Side-chain replacements in a minibinder against an archaeal UPF0215 protein

An exposed strand beside a partly nonpolar helix poses a double chemical problem: a binder must satisfy backbone hydrogen-bonding groups and cover greasy side chains, while accommodating the charges around them. Such was the site on UPF0215 protein AMDU4_FER2C00053G0020, from Archaea. All structures and outcomes described here are computer predictions, not measurements.

Target sequence: MKSGLRILGLDDGPFKRDSDTKTVLVGVLMRVNSYVEGISVRNITVDGIDSTETILSMVYGRFREDIDFIMSNGITFAGFNIMDISTINQATGIPIISITRKKPDMDSMFSALELHFSDYAERIEILKKTSVNEIGYDGKKLYINCSGISQNEAIYLIKKTTVMGNIPEPIRMAHLIATAIINGESHGKT

Starting binder, 64 residues: MDENKKKLKKMLKKAKNPKIVKLIKEILKSGYGISPELVEQIDKAVDEDPVEIDVFDDFDEEEE

Co-folded model of the target and the binder:
């Protein structure tokens, strides 16, 4: 069912680095341009190492056959909690497309990791597993990392799932929900 | 069509957890269709902390 592809969009919520130890990672399962079919909300650790495990938990919490593709807003969540898209693709069989609007500054990321994290080597190793490819979209640029899918197929899916601007709807929905969940708490008590 | 959206709007009256209220409002503002199964999962979770819950379209669970 080609028009009925189901895509899990991923994004994290906002956080205050100086005071928050956790934020949320939100998954929104969408039938392409039609329906919201599922939502998963999990805690992840600010600057932690639990995003990959958390995403696997989301996927295994449902039958894997229900998700055709995963799309994410970058691979770095909650600061430097880095998602290993290769491991997720290998474990689940689900192709993954990670998308950002800005070119990642890898040298700055490596420097920040080396300066602030004793386990920097493991985090850098995850970043180096995939390469970022620049693609053109609607006169603007996007930067993608893929696992288990060709760049041409990823570009096609991005175009089919983007309604306005240059970010696919599953990611946009995950962002809106993650922001709404977190801002409700910071509004009242922090 | 808008039947599932009406059900979500009714849940706003029941929901006591402000995070769940905001989640429902974002779904409604999206303009997308909403599966009846998503409505049922949110209804089960309307007063829970949304963190650590899955509201996925999954009909293979037959629990007591």
């Amino acid at each position: 069912m080609k028009s009925g592809l189901r895509i899990l969009g991923l994004d994290d919520g906002p956080f205050k680095r100086d005071s928050d130890t956790k934020t949320v990672l939100v998954g929104v399962l969408m039938r392409v341009n039609s329906y919201v079919e599922g939502i998963s909300v999990r805690n992840i650790t600010v600057d932690g190492i639990d995003s990959t495990e958390t995403i696997l938990s989301m996927v295994y919490g449902r039958f894997r056959e229900d998700i055709d593709f995963i799309m994410s807003n970058g691979i770095t969540f909650a600061g430097f909690n880095i998602m290993d898209i290769s491991t997720i693709n290998q474990a689940t069989g689900i192709p993954i497309i990670s998308i950002t609007r800005k070119k990642p500054d890898m040298d700055s990321m490596f420097s920040a990791l080396e300066l602030h994290f004793s386990d920097y080597a493991e985090r850098i190793e995850i970043l180096k597993k995939t390469s970022v490819n620049e693609i053109g979209y609607d006169g603007k640029k996007l930067y993608i990392n893929c696992s288990g899918i060709s760049q041409n197929e990823a570009i096609y899916l991005i175009k089919k799932t983007t309604v306005m601007g240059n970010i696919p709807e599953p990611i946009r929905m995950a962002h809106l929900i993650a922001t709404a969940i977190i801002n409700g708490e910071s509004h009242g008590k922090t | 069509m808008d039947e599932n959206k009406k059900k979500l709007k009714k849940m706003l009256k029941k929901a006591k957890n402000p995070k769940i209220v905001k989640l429902i409002k974002e779904i409604l503002k999206s303009g997308y269709g909403i599966s009846p199964e998503l409505v049922e999962q949110i209804d089960k979770a309307v007063d829970e902390d949304p963190v650590e819950i899955d509201v996925f379209d999954d009909f293979d669970e037959e629990e007591e």

The binder's second helix lay against the target helix that includes Met173 to Glu185. A binder loop and a short strand hydrogen-bonded along the target strand from Ser34 to Asn43. Each variant was made from the current lead, initially this starting design, and compared with it.

1. The replacements E26R and L38Y were predicted to destabilize the complex greatly. Binder Glu26 had rested on target Leu176 and Ala180, and binder Leu38, in the third helix, on target Val36, Gly38 and Ile39. The variant could not be placed reliably, so its contacts were unknown. Reversed charge or added bulk might have been responsible.

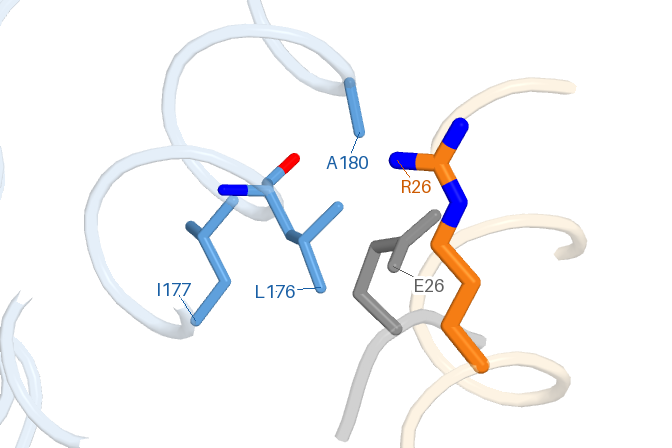
E26R near target Leu176, Ile177 and Ala180, with the variant laid onto the earlier pose; in close-ups, old side chains are gray, new ones orange and target residues blue. Throughout, dashed lines are the polar contacts of just the one model drawn; the text goes by what most predictions agree on, which may be fewer bonds.

2. With E26Y and D60N, the binder was expected to be much weaker, and no dependable binding arrangement emerged. Binder Asp60, in the fourth helix, had made no lasting target contact. That cast more suspicion on the ring introduced beside target Leu176 and Ala180, although neither replacement was isolated.

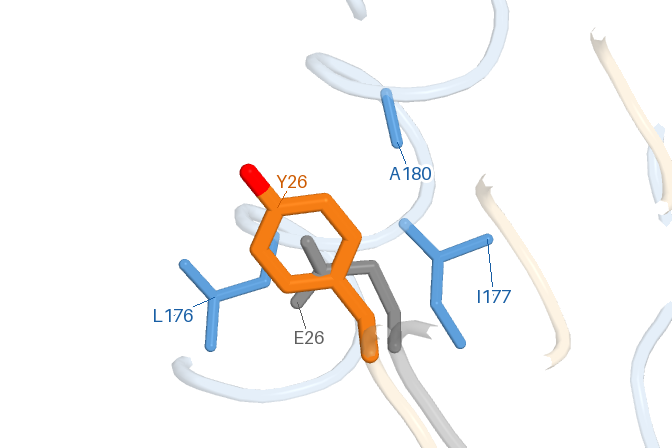
E26Y near target Leu176, Ile177 and Ala180.

3. Pairing L38K with D57Y made the modelled interface deteriorate sharply, leaving the binder's position uncertain. Binder Leu38 had covered a nonpolar stretch of the target strand, where a lysine charge would probably be costly to bury. Binder Asp57, in a loop, had only grazed target Glu37 and Arg62, but tyrosine there could also have contributed.

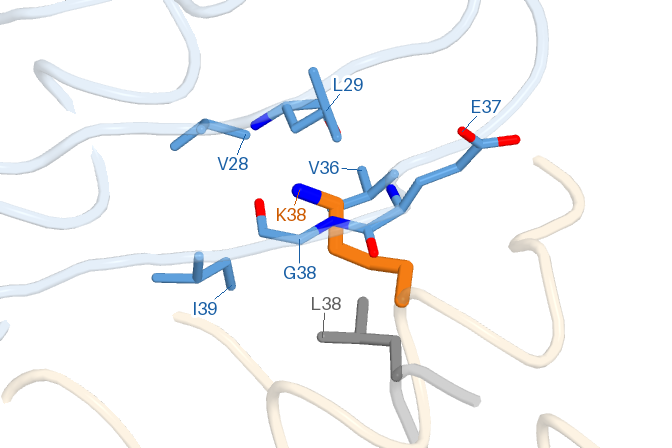
L38K, with the variant laid onto the earlier pose, near target Val36, Glu37, Gly38 and Ile39.

4. The variant carrying K19N and D60N was predicted to bind far more weakly and had no well-defined placement. Binder Lys19, in the second helix, had lain against target Ile181 and formed a salt bridge with Glu185. Short, neutral asparagine offers neither the reach nor the charge, a plausible explanation, though D60N had now figured in two large losses.

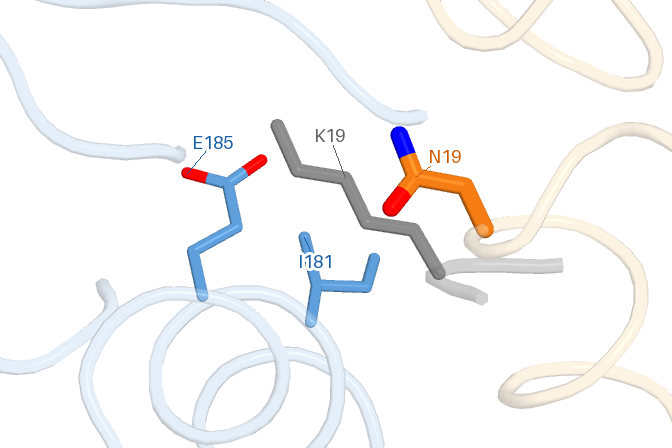
K19N near target Ile181 and Glu185.

5. K22E together with S35N was predicted to destabilize the complex severely. Binder Lys22 had touched target Ala180 and Gly184, while loop residue Ser35 had brushed target Tyr35, Val36 and Glu37. Without a trustworthy model of the new complex, the charge reversal could not be separated from the loop replacement.

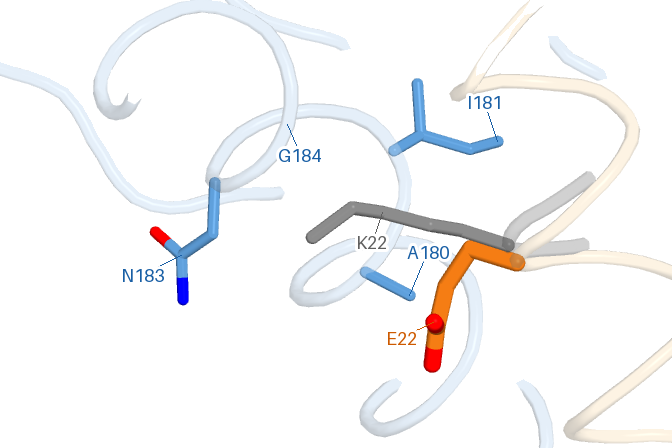
K22E, with the variant laid onto the earlier pose, near target Ala180, Ile181, Asn183 and Gly184.

6. After E26R and Y32H, the modelled interface deteriorated greatly, and the binder's placement was again unresolved. Binder Tyr32 had reached from its loop to target Met30, Asn33 and Ser34 and hydrogen-bonded to Glu169. The shorter histidine might not span that space, but Arg26, also present in variant 1, was equally suspect. The starting design remained the current lead.

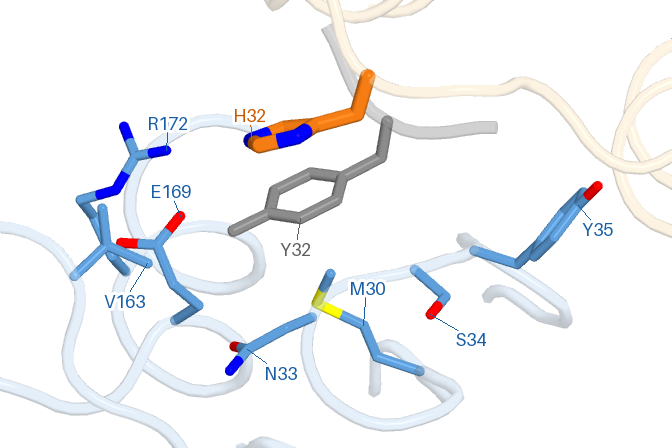
Y32H, with the variant laid onto the earlier pose, near target Met30, Asn33, Ser34 and Glu169.

7. E52M and F56L gave a binder expected to be weaker. Phe56, on the binder strand, had covered target Gly38, Ile39, Ser40 and Arg62, whereas leucine merely skimmed Arg62. Binder position 52 lost its backbone hydrogen bond to target Val41. The binder also shifted, bringing its Gln41 against target Arg62 but breaking the Lys19 salt bridge and the contact of Glu26 with target Leu176. The broad aromatic ring may have helped hold the strand in place.

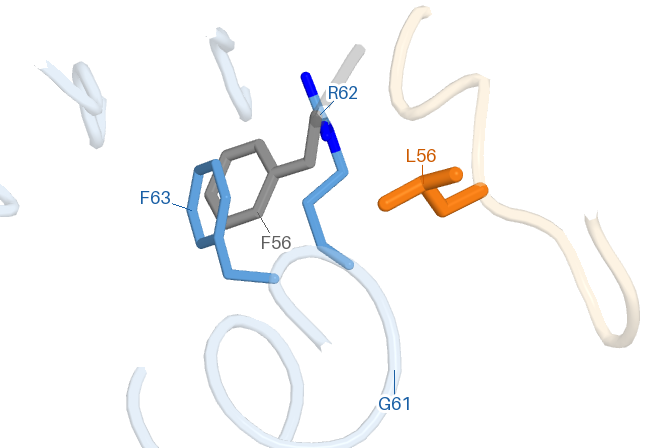
F56L, with the old binder laid onto the new pose, near target Gly61, Arg62 and Phe63.

8. K22E together with L23I was predicted to stabilize the complex greatly, and this variant became the current lead. Binder Glu22 added target Ile181 to the contacts lysine had made with Ala180 and Gly184. Binder Ile23 kept target Ile39 but gave up Ile177, which binder Glu26 now touched. Binder Ile53 gained a backbone hydrogen bond to target Arg42. The helix may have settled more favorably, though neither replacement could take sole credit. Variant 5 had also contained K22E, showing how much the accompanying replacement could matter.

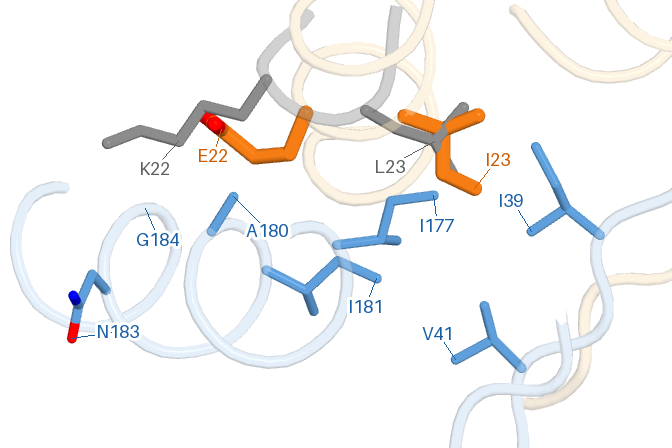
K22E and L23I near target Ile39, Ile177, Ala180, Ile181 and Gly184.

9. Introducing K19I and E26V led to weaker predicted binding. Binder Ile19 still touched target Ile181 but could not form the salt bridge with Glu185. Binder Val26 kept target Leu176 and Ile177 and exchanged Ala180 for Met173, while the binder shifted on the target. Making both positions more hydrophobic apparently did not repay what was lost.

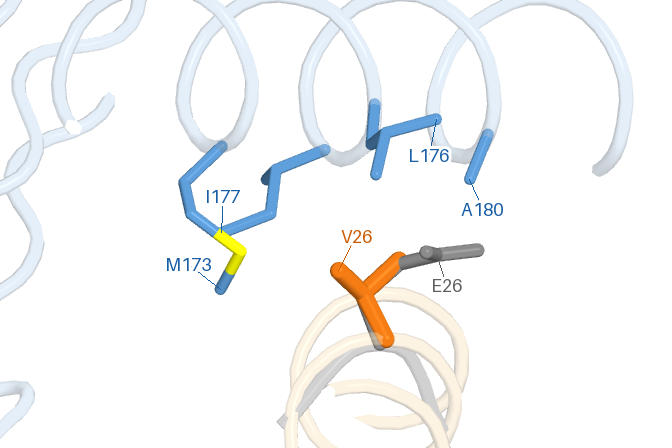
E26V near target Met173, Leu176, Ile177 and Ala180.

10. The modelled interface deteriorated with E26Y and I27V. Binder Tyr26 met the same target residues as glutamate, Leu176, Ile177 and Ala180, so the ring could be accommodated here. Binder Val27, one carbon smaller than isoleucine, lost its firm contact with target Ile39, which may have loosened the helix. Elsewhere, binder Tyr32 gained target Tyr35, and Phe56 left target Arg62.

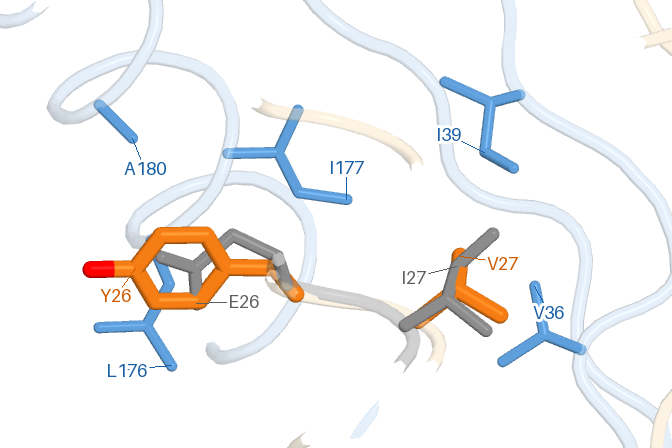
E26Y and I27V near target Val36, Ile39, Leu176, Ile177 and Ala180.

11. A variant with K19I and E64Q was expected to be a weaker binder. Binder Ile19 touched target Val41 as well as Ile181, but the salt bridge to Glu185 was gone. Since the binder's terminal residue 64 stayed clear of the target in both forms, the missing charge pair was the likelier cause.

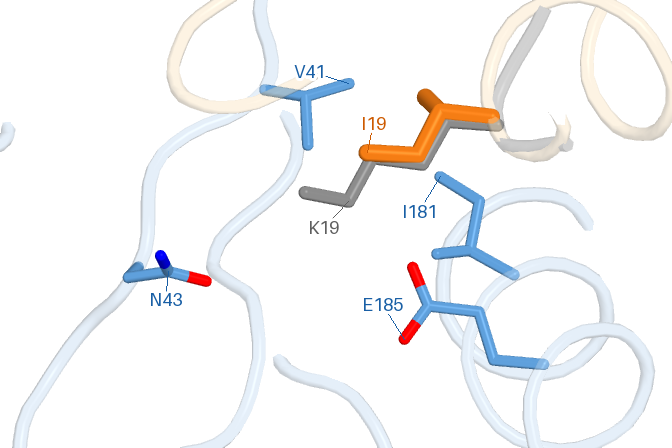
K19I near target Val41, Asn43, Ile181 and Glu185.

12. Y32L combined with I34V was predicted to bind much more weakly. Binder Leu32 retained target Met30 and Met173 and added Val36, but lost Asn33, Ser34 and the hydrogen bond to Glu169. Binder position 34 only brushed target Tyr35 and Val36 before and after. New contacts from binder Lys19 to target Val41 and from Phe56 to target Leu29 did not compensate. The tyrosine's ring and hydroxyl probably suited this mixed polar and nonpolar patch better.

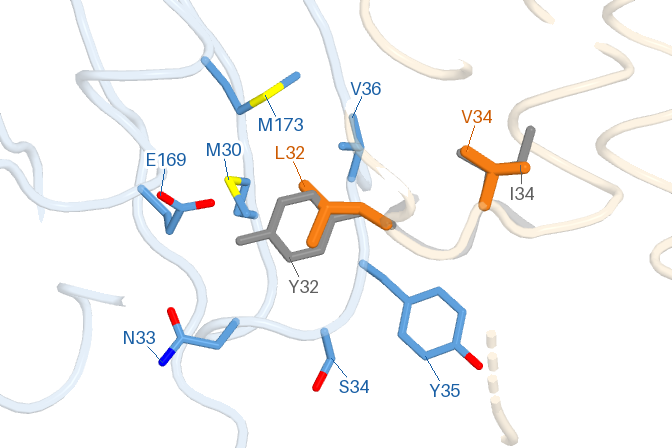
Y32L and I34V near target Met30, Asn33, Ser34, Tyr35, Val36, Glu169 and Met173.

13. With G33K and P50D, the modelled interface improved, making this variant the current lead. Binder Lys33 preserved the glycine's backbone hydrogen bonds to target Ser34 and Val36 and laid its side chain against Tyr35. Binder Lys19 also gained target Val41. Lysine's methylene chain can cover an aromatic ring while its charge stays in water, which may explain the gain. Loop position 50 had no persistent target contact, but an indirect effect of removing proline remained possible.

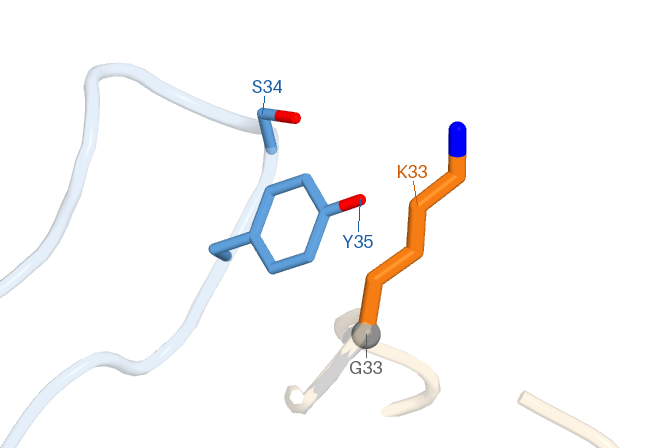
G33K near target Ser34 and Tyr35.

14. E22K and I23L, which restored the starting residues, were predicted to destabilize the complex greatly. Binder Lys22 touched target Gly184 in addition to Ala180 and Ile181, Leu23 still met target Ile39, and binder Lys19 lost target Val41. These small differences hardly explained the size of the effect, but the outcome agreed with variant 8 in favoring Glu22 and Ile23 as a pair.

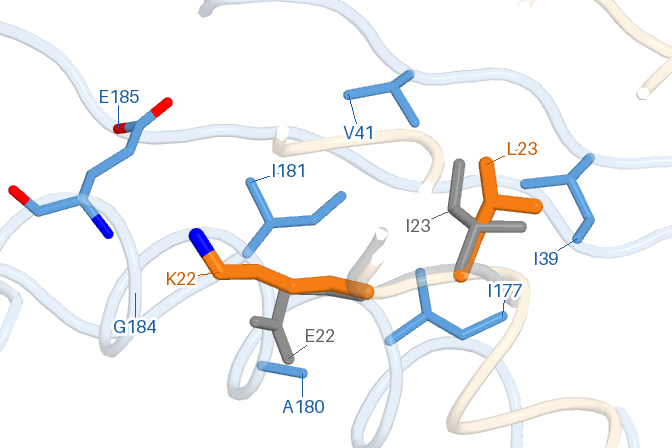
E22K and I23L near target Ile39, Val41, Ala180, Ile181 and Gly184.

15. K19I with D57A left predicted binding essentially unchanged. Binder Ile19 kept target Val41 and Ile181 but again lacked the salt bridge. In the current lead, binder Asp57 lay close to the like-charged target Glu37, and alanine removed that repulsion while keeping the backbone hydrogen bond. One effect may have offset the other, although the lead also differed from the one in which K19I had been tried earlier. Neither replacement was kept.

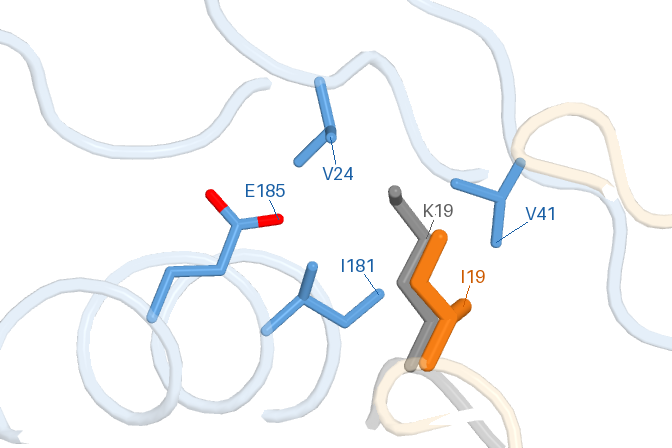
K19I near target Val24, Val41, Ile181 and Glu185.

16. The modelled interface was about as good with E26V and D57A as without them, so the current lead stood. Binder Val26 again traded target Ala180 for Met173, and Ala57 kept its backbone bond to target Glu37 without the charge conflict. Binder Asp54 gained target Arg62, while Ile27 lost target Ile39. Relief of repulsion may have balanced a poorer helix fit, but D57A was never tried alone.

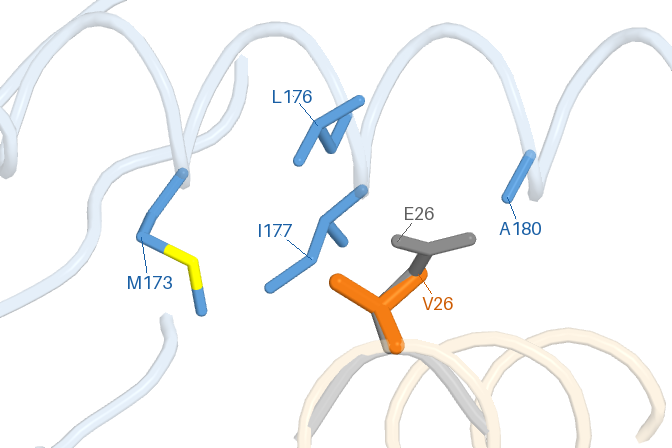
E26V near target Met173, Leu176, Ile177 and Ala180.

The best design overall was variant 13, carrying K22E, L23I, G33K and P50D. It was predicted to bind far more tightly than the starting design, and its interface was modelled with confidence.

Final sequence: MDENKKKLKKMLKKAKNPKIVEIIKEILKSGYKISPELVEQIDKAVDEDDVEIDVFDDFDEEEE

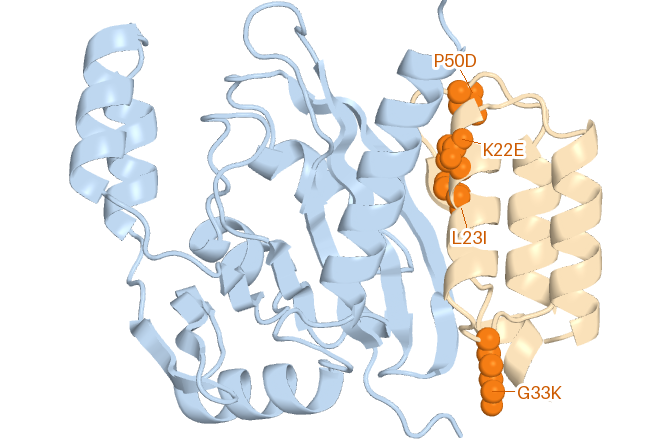
The final complex, with the target pale blue, the binder pale orange and side chains that differ from the start shown as orange spheres.

Along the target strand, the predictions favored backbone pairing through binder positions 33, 53, 55 and 57, supported by suitable side chains. These included Phe56 over target Gly38 to Ser40, Leu38 on target Val36, and Lys33 against target Tyr35. Binder Glu52 and Asp54 supplied negative charge for target Arg42, while Tyr32 combined a ring for target Met30 and Met173 with a hydrogen bond to Glu169.

On the binder helix, the predictions favored Glu22 and Ile23 together, Ile27 on target Ile39, and a long, positive side chain at position 19 for target Glu185. No variant replacing Glu26 did better than its lead, though valine was tolerated alongside Ala57.

Because replacements came in pairs, the cautions were inferences too. The predictions argued against smaller side chains at binder positions 27, 32 and 56, arginine at 26, and lysine or tyrosine at 38. Extra hydrophobicity was no dependable substitute for a well-placed salt bridge or hydrogen bond.